# Refining a helical minibinder against LpqN

The starting design was a 65-residue minibinder with two helices, modelled against the Microbacterium lipoprotein LpqN. Helix 2 supplied most of the interface, lying across the target's strands and loops, while helix 1 touched loops alone.

Target sequence: MNIPNSCDALATVDAVSAAMGKTWVAASQEPTLESIIPGPQARSAATEATAKLQCLWWPELATEAYVALGVYRISDSAATSLLSSLRSTPEYNSVDPGIPGAVAFSYEDRGGEFLTSTVYVFVGDSWFAGGSLGPAARIVPLVLDAAKRSIG

Starting design: MLTLEEYEEKFEREVQPLLDELAAAEGAGDERRARRLEDKLGHARGRYAFIRELHRAYEARRQAQ

In silico complex, binder last:
Amino acid sequence: MNIPNSCDALATVDAVSAAMGKTWVAASQEPTLESIIPGPQARSAATEATAKLQCLWWPELATEAYVALGVYRISDSAATSLLSSLRSTPEYNSVDPGIPGAVAFSYEDRGGEFLTSTVYVFVGDSWFAGGSLGPAARIVPLVLDAAKRSIG
Amino acid sequence: MLTLEEYEEKFEREVQPLLDELAAAEGAGDERRARRLEDKLGHARGRYAFIRELHRAYEARRQAQ
């Protein structure tokens, strides 16, 4: 699979706005990697990826909210190791991706007054990751749609 | 909305107990708990890194006007 060459190809502003509510815009800066990938093992795999794209959206009106998406081409050994770790970590729940051969997880964490979510989808040699403030259910479709477009 | 300083204070209050628990888990050799605490720290750091970026962007827009 080829990594998309623009954030609009990963998720359109309209798709992000529909998923999250309100009007959202693309940020000019890249997200901090921890905003997408909270775990250090997973961040190491992302850092060592042979190709990647990382994207950030935030509300047009100033609120404490974000959506960050990343896509990473990782080796079979890195994917196997990461999948084994996620399967043994109870905070990461399996999600039905609706994509043959794909594996997906979600993780919600409430720290202080914020609910933070993480969604991962592994398909082929690619790993799609999403992070946001709010429930994982809002961004699961965004991450799955990005993964579906990459196989088609 | 909260100032950047107020958010930094909230971040420190959220993170310090996690760091204390991580040190305790490492001292006890509890590697599974240590890994879970590292993920929670990552979420906290990711939230507050984003909040810092949001505040910097709004500050820059305000000063350009």

All structures and effects described here came from computation, not from experiment. Each design was built on the running best, initially the starting design, and compared with it.

## 1. Y7->L and L54->H

Binder Y7, in helix 1, hydrogen-bonded to target E64, and binder L54, in helix 2, rested against target W58. With both substitutions, predicted binding went down. H54 kept its neighbour and added target T63, but L7 lacked the hydrogen bond, a plausible cause of the loss.

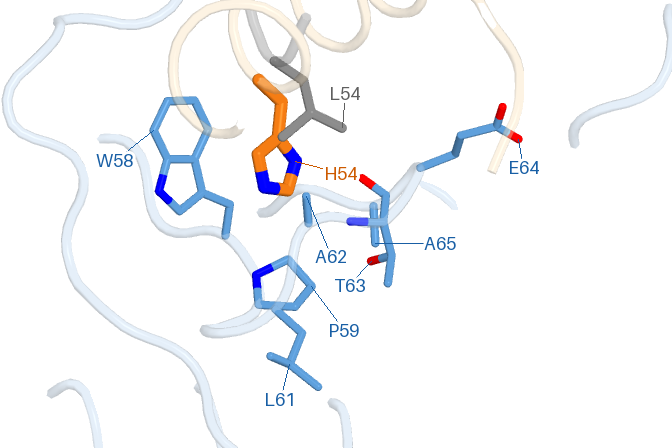
L54->H near target W58 and T63, with the old side chain gray, the new one orange and target residues blue. Throughout, dashed lines are the polar contacts of just the one model drawn; some don't hold up in repeat predictions, and the text doesn't count them.

## 2. K10->R and G42->P

Binder K10, in helix 1, formed a salt bridge with target E113, while binder G42 grazed target E34, P38 and R43. As a result of these substitutions, predicted affinity decreased sharply. No reliable pose emerged. Proline may have disrupted helix 2, although its effect was not isolated.

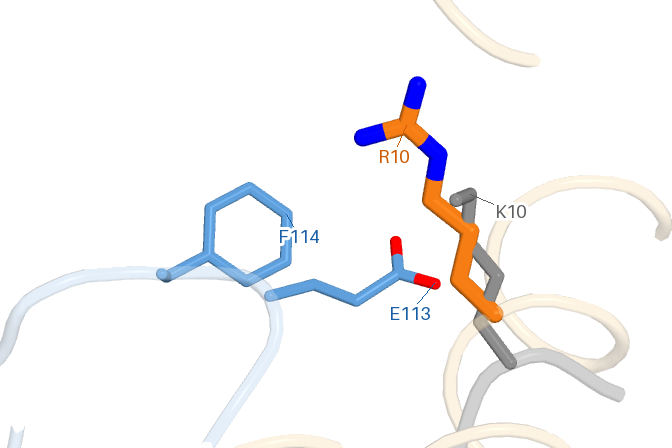
K10->R beside target E113 and F114.

## 3. L2->R and K10->M

Binder L2, in the opening loop, had no consistent partner, and K10 paired with target E113. With these substitutions made, binding was predicted to be better, and the design became the running best. R2 bridged to target E64 and E113, while M10 lay against target E113 and F114. The pair probably served both the acidic and the nonpolar parts of this patch.

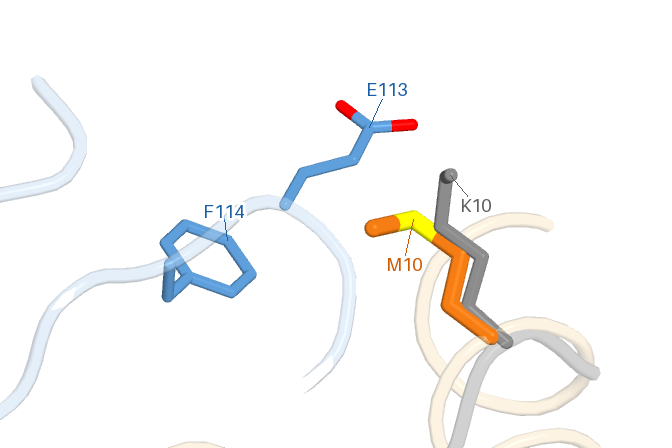
K10->M beside target E113 and F114.

## 4. F50->M and R61->K

In helix 2, F50 contacted target W58, A65 and Y66, and R61 hydrogen-bonded to the backbone of target E60. Adding both substitutions was expected to make binding tighter, and both were carried forward. M50 settled among target P31, T32, S35, L56 and Y66, and K61 formed a salt bridge with target E60. Either the flexible packing or the charge pair could have helped.

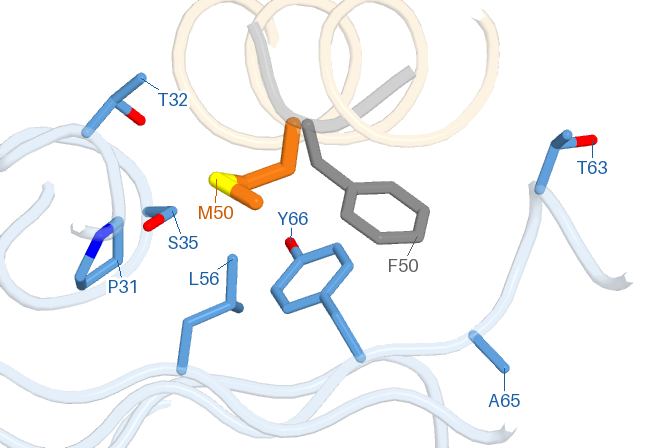
F50->M among target P31, T32, S35, L56 and Y66.

## 5. H43->S and M50->F

Binder H43, in helix 2, touched target P38, Y107, D109 and T116 and hydrogen-bonded to target T118. M50 occupied the pocket by target L56 and Y66. In predicted binding, the variant was essentially unchanged, so the running best stood. S43 kept only target D109 and T116, while F50 regained target W58 and A65. Losses and gains may have cancelled.

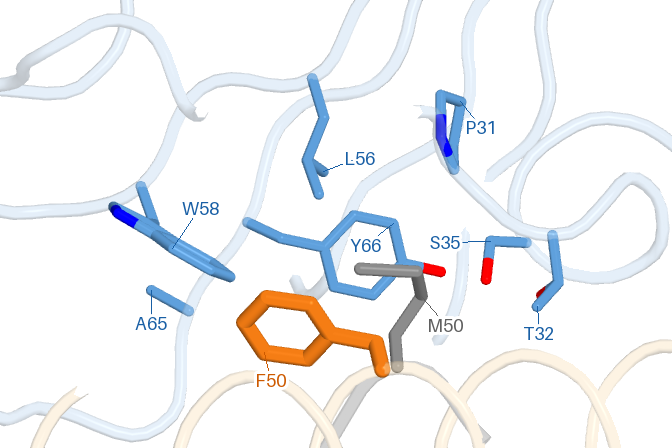
M50->F among target L56, W58, A65 and Y66.

## 6. M1->K and M50->K

Binder M1 brushed target T63, and M50 sat against target L56 and its neighbours. With two lysines in their place, computed binding went down steeply. The pose shifted, K1 found no lasting partner, and K50 left target L56 and hydrogen-bonded to target T118. Placing a charge in a largely nonpolar pocket was probably costly.

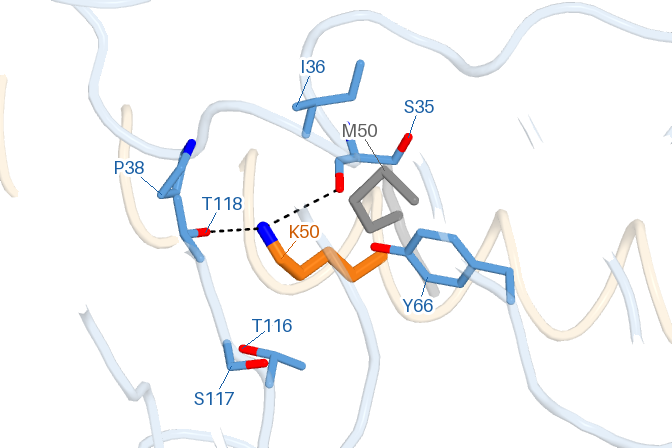
M50->K near target S35, Y66 and T118, with the old binder superimposed on the new pose.

## 7. Y7->Q

Binder Y7 now hydrogen-bonded to target T63 and E64 and leaned on the latter. As a result of Y7->Q, modelled affinity decreased. Glutamine bonded to target E113 instead, the binder moved, and R2 lost its bridge to target E64. Tyrosine's ring and hydroxyl together appeared to hold this end in place.

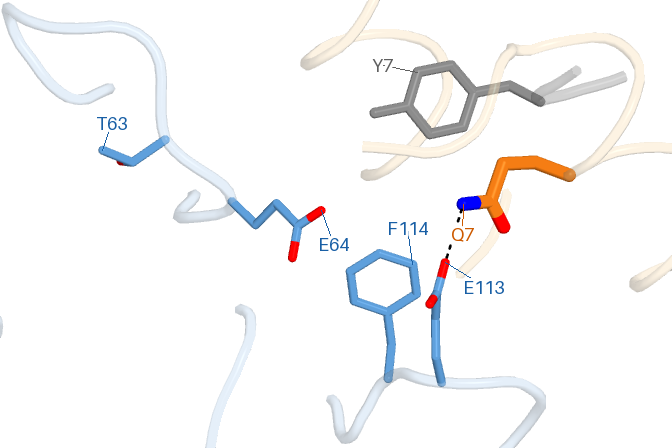
Y7->Q among target T63, E64, E113 and F114.

## 8. G46->W and A57->S

In helix 2, G46 lightly touched target T32, E34, S35 and Y66, and A57 met target W58. With these substitutions made, binding was expected to be poorer. S57 kept its contact and W46 reached target P38, T116 and T118, among others, but binder D39 lost its hydrogen bond to target Y92. The bulky ring may have disturbed neighbouring interactions.

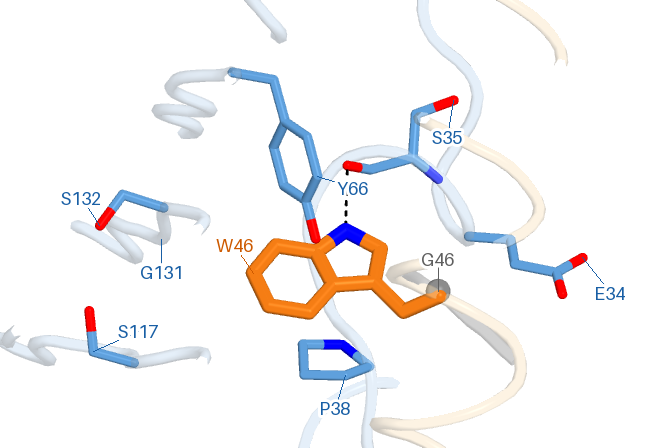
G46->W near target S35, P38 and Y66.

## 9. R2->I and R35->Y

Binder R2 paired with target E64 and E113, whereas R35, in helix 2, scarcely reached target Q41. Adding these substitutions was predicted to make binding weaker. In a shifted pose, Y35 lay against target Q41 and S85, but I2 had no stable contact. Losing the salt bridges was the likelier cause.

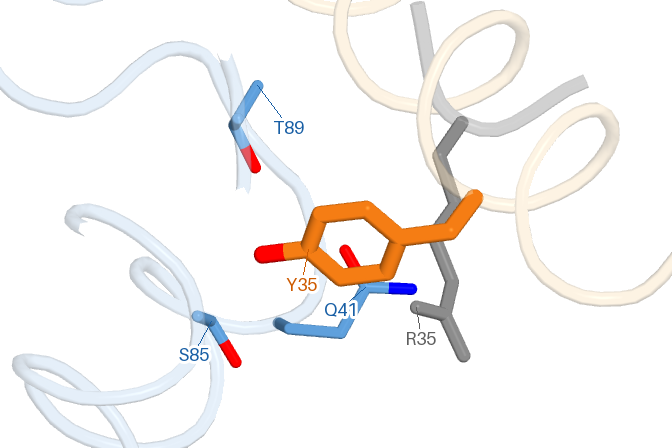
R35->Y near target Q41, S85 and T89.

## 10. E38->A

Binder E38, in helix 2, rested on target P40. In modelled binding, the E38->A variant was about the same, and it was not kept. Alanine touched the same proline, suggesting that this contact did not need the carboxylate.

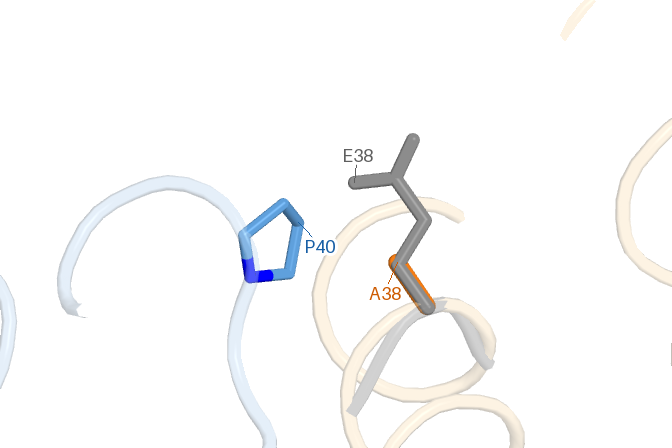
E38->A beside target P40.

## 11. K40->Y and K61->H

These helix 2 lysines formed salt bridges, K40 with target D109 and K61 with target E60. On replacing both, predicted binding went down. Y40 hydrogen-bonded to target E91, and H61 touched target E60 and L61. The new contacts apparently did not repay the lost charge pairs.

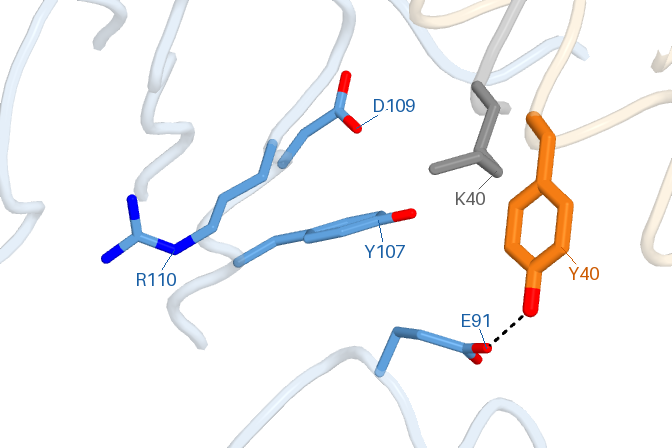
K40->Y near target E91 and D109.

## 12. E14->K and L54->E

Binder E14, in helix 1, touched target G111, and L54 nestled against target W58, T63 and Y66. As a result of the two substitutions, computed affinity decreased. K14 gained a bridge to target D109, and E54 bonded to the backbone of target E64. A carboxylate may have suited the aromatic patch poorly, though K14 could also have contributed.

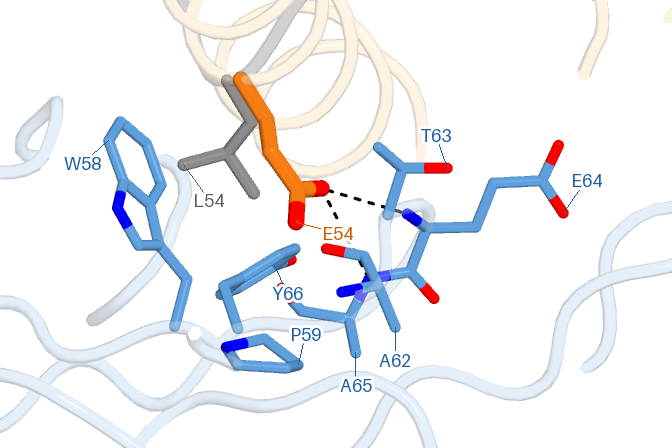
L54->E near target W58, T63, E64 and Y66.

## 13. M50->I

Binder M50 contacted target P31, T32, S35, L56 and Y66. With M50->I made, binding was predicted to be better, giving a new running best. I50 kept target S35, L56 and Y66, while binder R32 gained a bridge to target E91 and binder H43 a hydrogen bond to target D109. The compact, branched side chain may have seated the helix better.

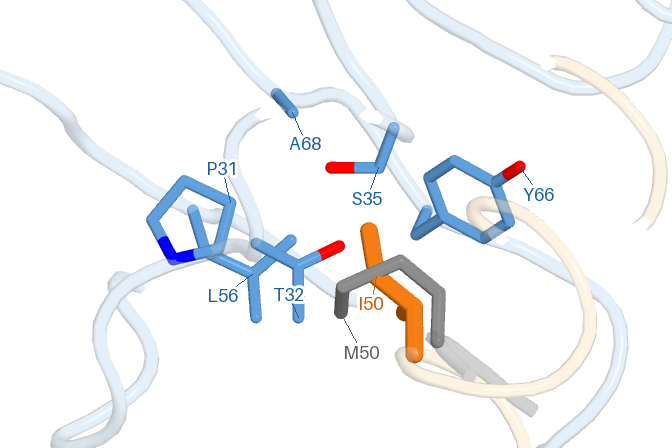
M50->I among target S35, L56 and Y66.

## 14. R35->E

Binder R35 made only glancing contact with target Q41. Adding R35->E was expected to leave binding little different, and the running best was retained. E35 merely skimmed target Q41 and T89, so charge probably mattered little at this edge.

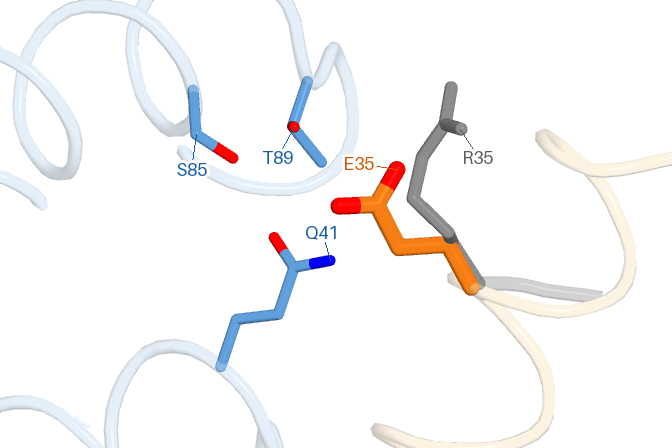
R35->E near target Q41, S85 and T89.

## 15. I50->R and K61->Y

Binder I50 sat against target S35, L56 and Y66, and K61 paired with target E60. In predicted binding, the variant was impaired. R50 hydrogen-bonded to target T118 and nearby backbone, but the pose moved, and Y61 traded the salt bridge for contact with target L61. Both a buried charge and the lost pair were plausible costs.

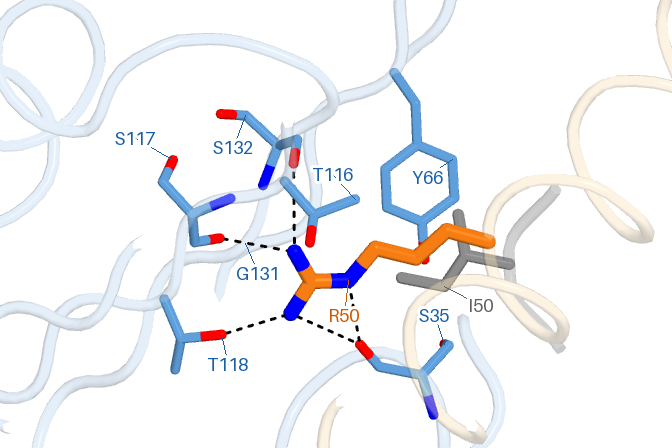
I50->R near target S35, S117, T118 and S132, with the old binder superimposed on the new pose.

## 16. E14->R

Binder E14 lay against target G111. With arginine there, modelled binding went down sharply. R14 bridged to target D109 and touched target G111 and G112, while binder R2 lost its bridge to target E113 and binder Y7 its bond to target T63. These changes did not clearly explain so large a drop.

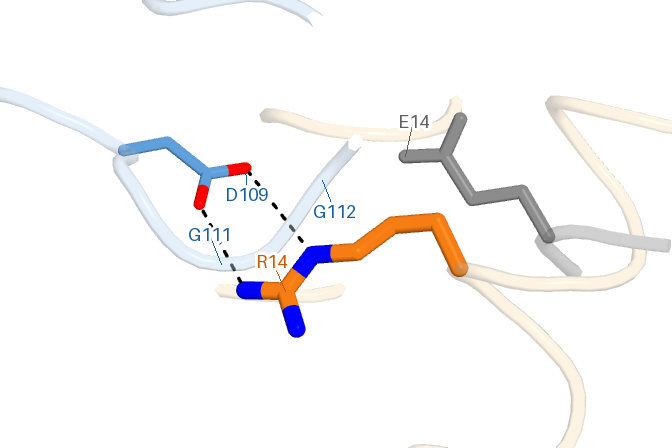
E14->R beside target D109, G111 and G112.

## 17. D39->N and G46->Y

Binder D39, in helix 2, hydrogen-bonded to target Y92 and touched target Y107, while G46 grazed target T32, E34 and S35. As a result of these substitutions, predicted affinity decreased greatly. N39 bonded to both tyrosines and Y46 met target I36 and P38, but binder R32 lost its contacts with target P90 and E91. As with tryptophan, crowding at position 46 was a possible cause.

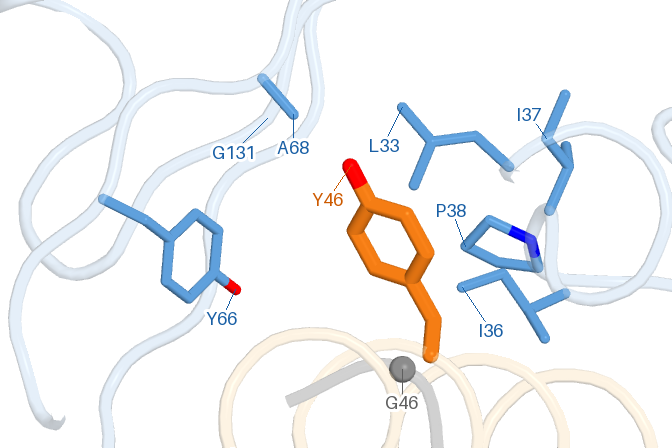
G46->Y near target I36, P38 and Y66.

## What the predictions favored

Design 13 was the best overall. It carried L2->R, K10->M, F50->I and R61->K, and was predicted to bind far better than the starting design.

Final design: MRTLEEYEEMFEREVQPLLDELAAAEGAGDERRARRLEDKLGHARGRYAIIRELHRAYEAKRQAQ

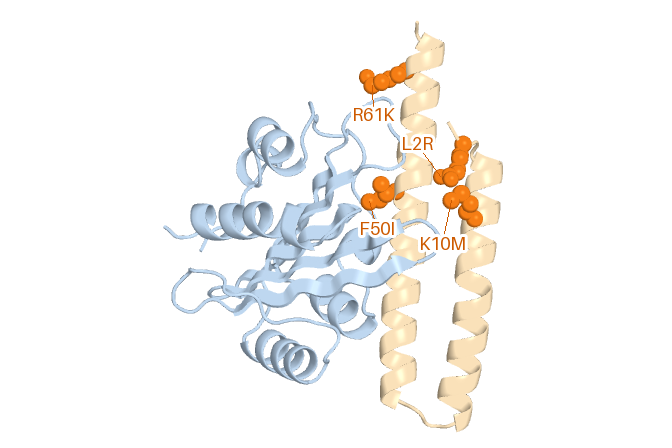
The final complex, with the target pale blue, the binder pale orange and side chains that differ from the start as orange spheres.

At the centre, the predictions favored a compact nonpolar residue at binder position 50, where isoleucine gave the only gain traced to a single substitution. Around it, the best design placed binder L54, A57 and Y58 against target W58, and binder M10, R47, Y48 and I51 against target F114. Binder D39 and H43 supplied hydrogen bonds, though neither was tested alone.

Toward the edges, the predictions favored tyrosine at binder position 7, along with designs whose basic residues faced target acids: R2 toward E64 and E113, K40 toward D109, and K61 toward E60. Position 35 tolerated glutamate, and position 38 alanine.

Designs fared worse with proline at 42, a large ring at 46, a positive charge at 50 or a polar residue at 54, although each came with a second substitution. The predictions also argued against a positive charge at 14, despite its new salt bridge. Added contacts were best avoided when they came at the expense of those already holding the binder in place.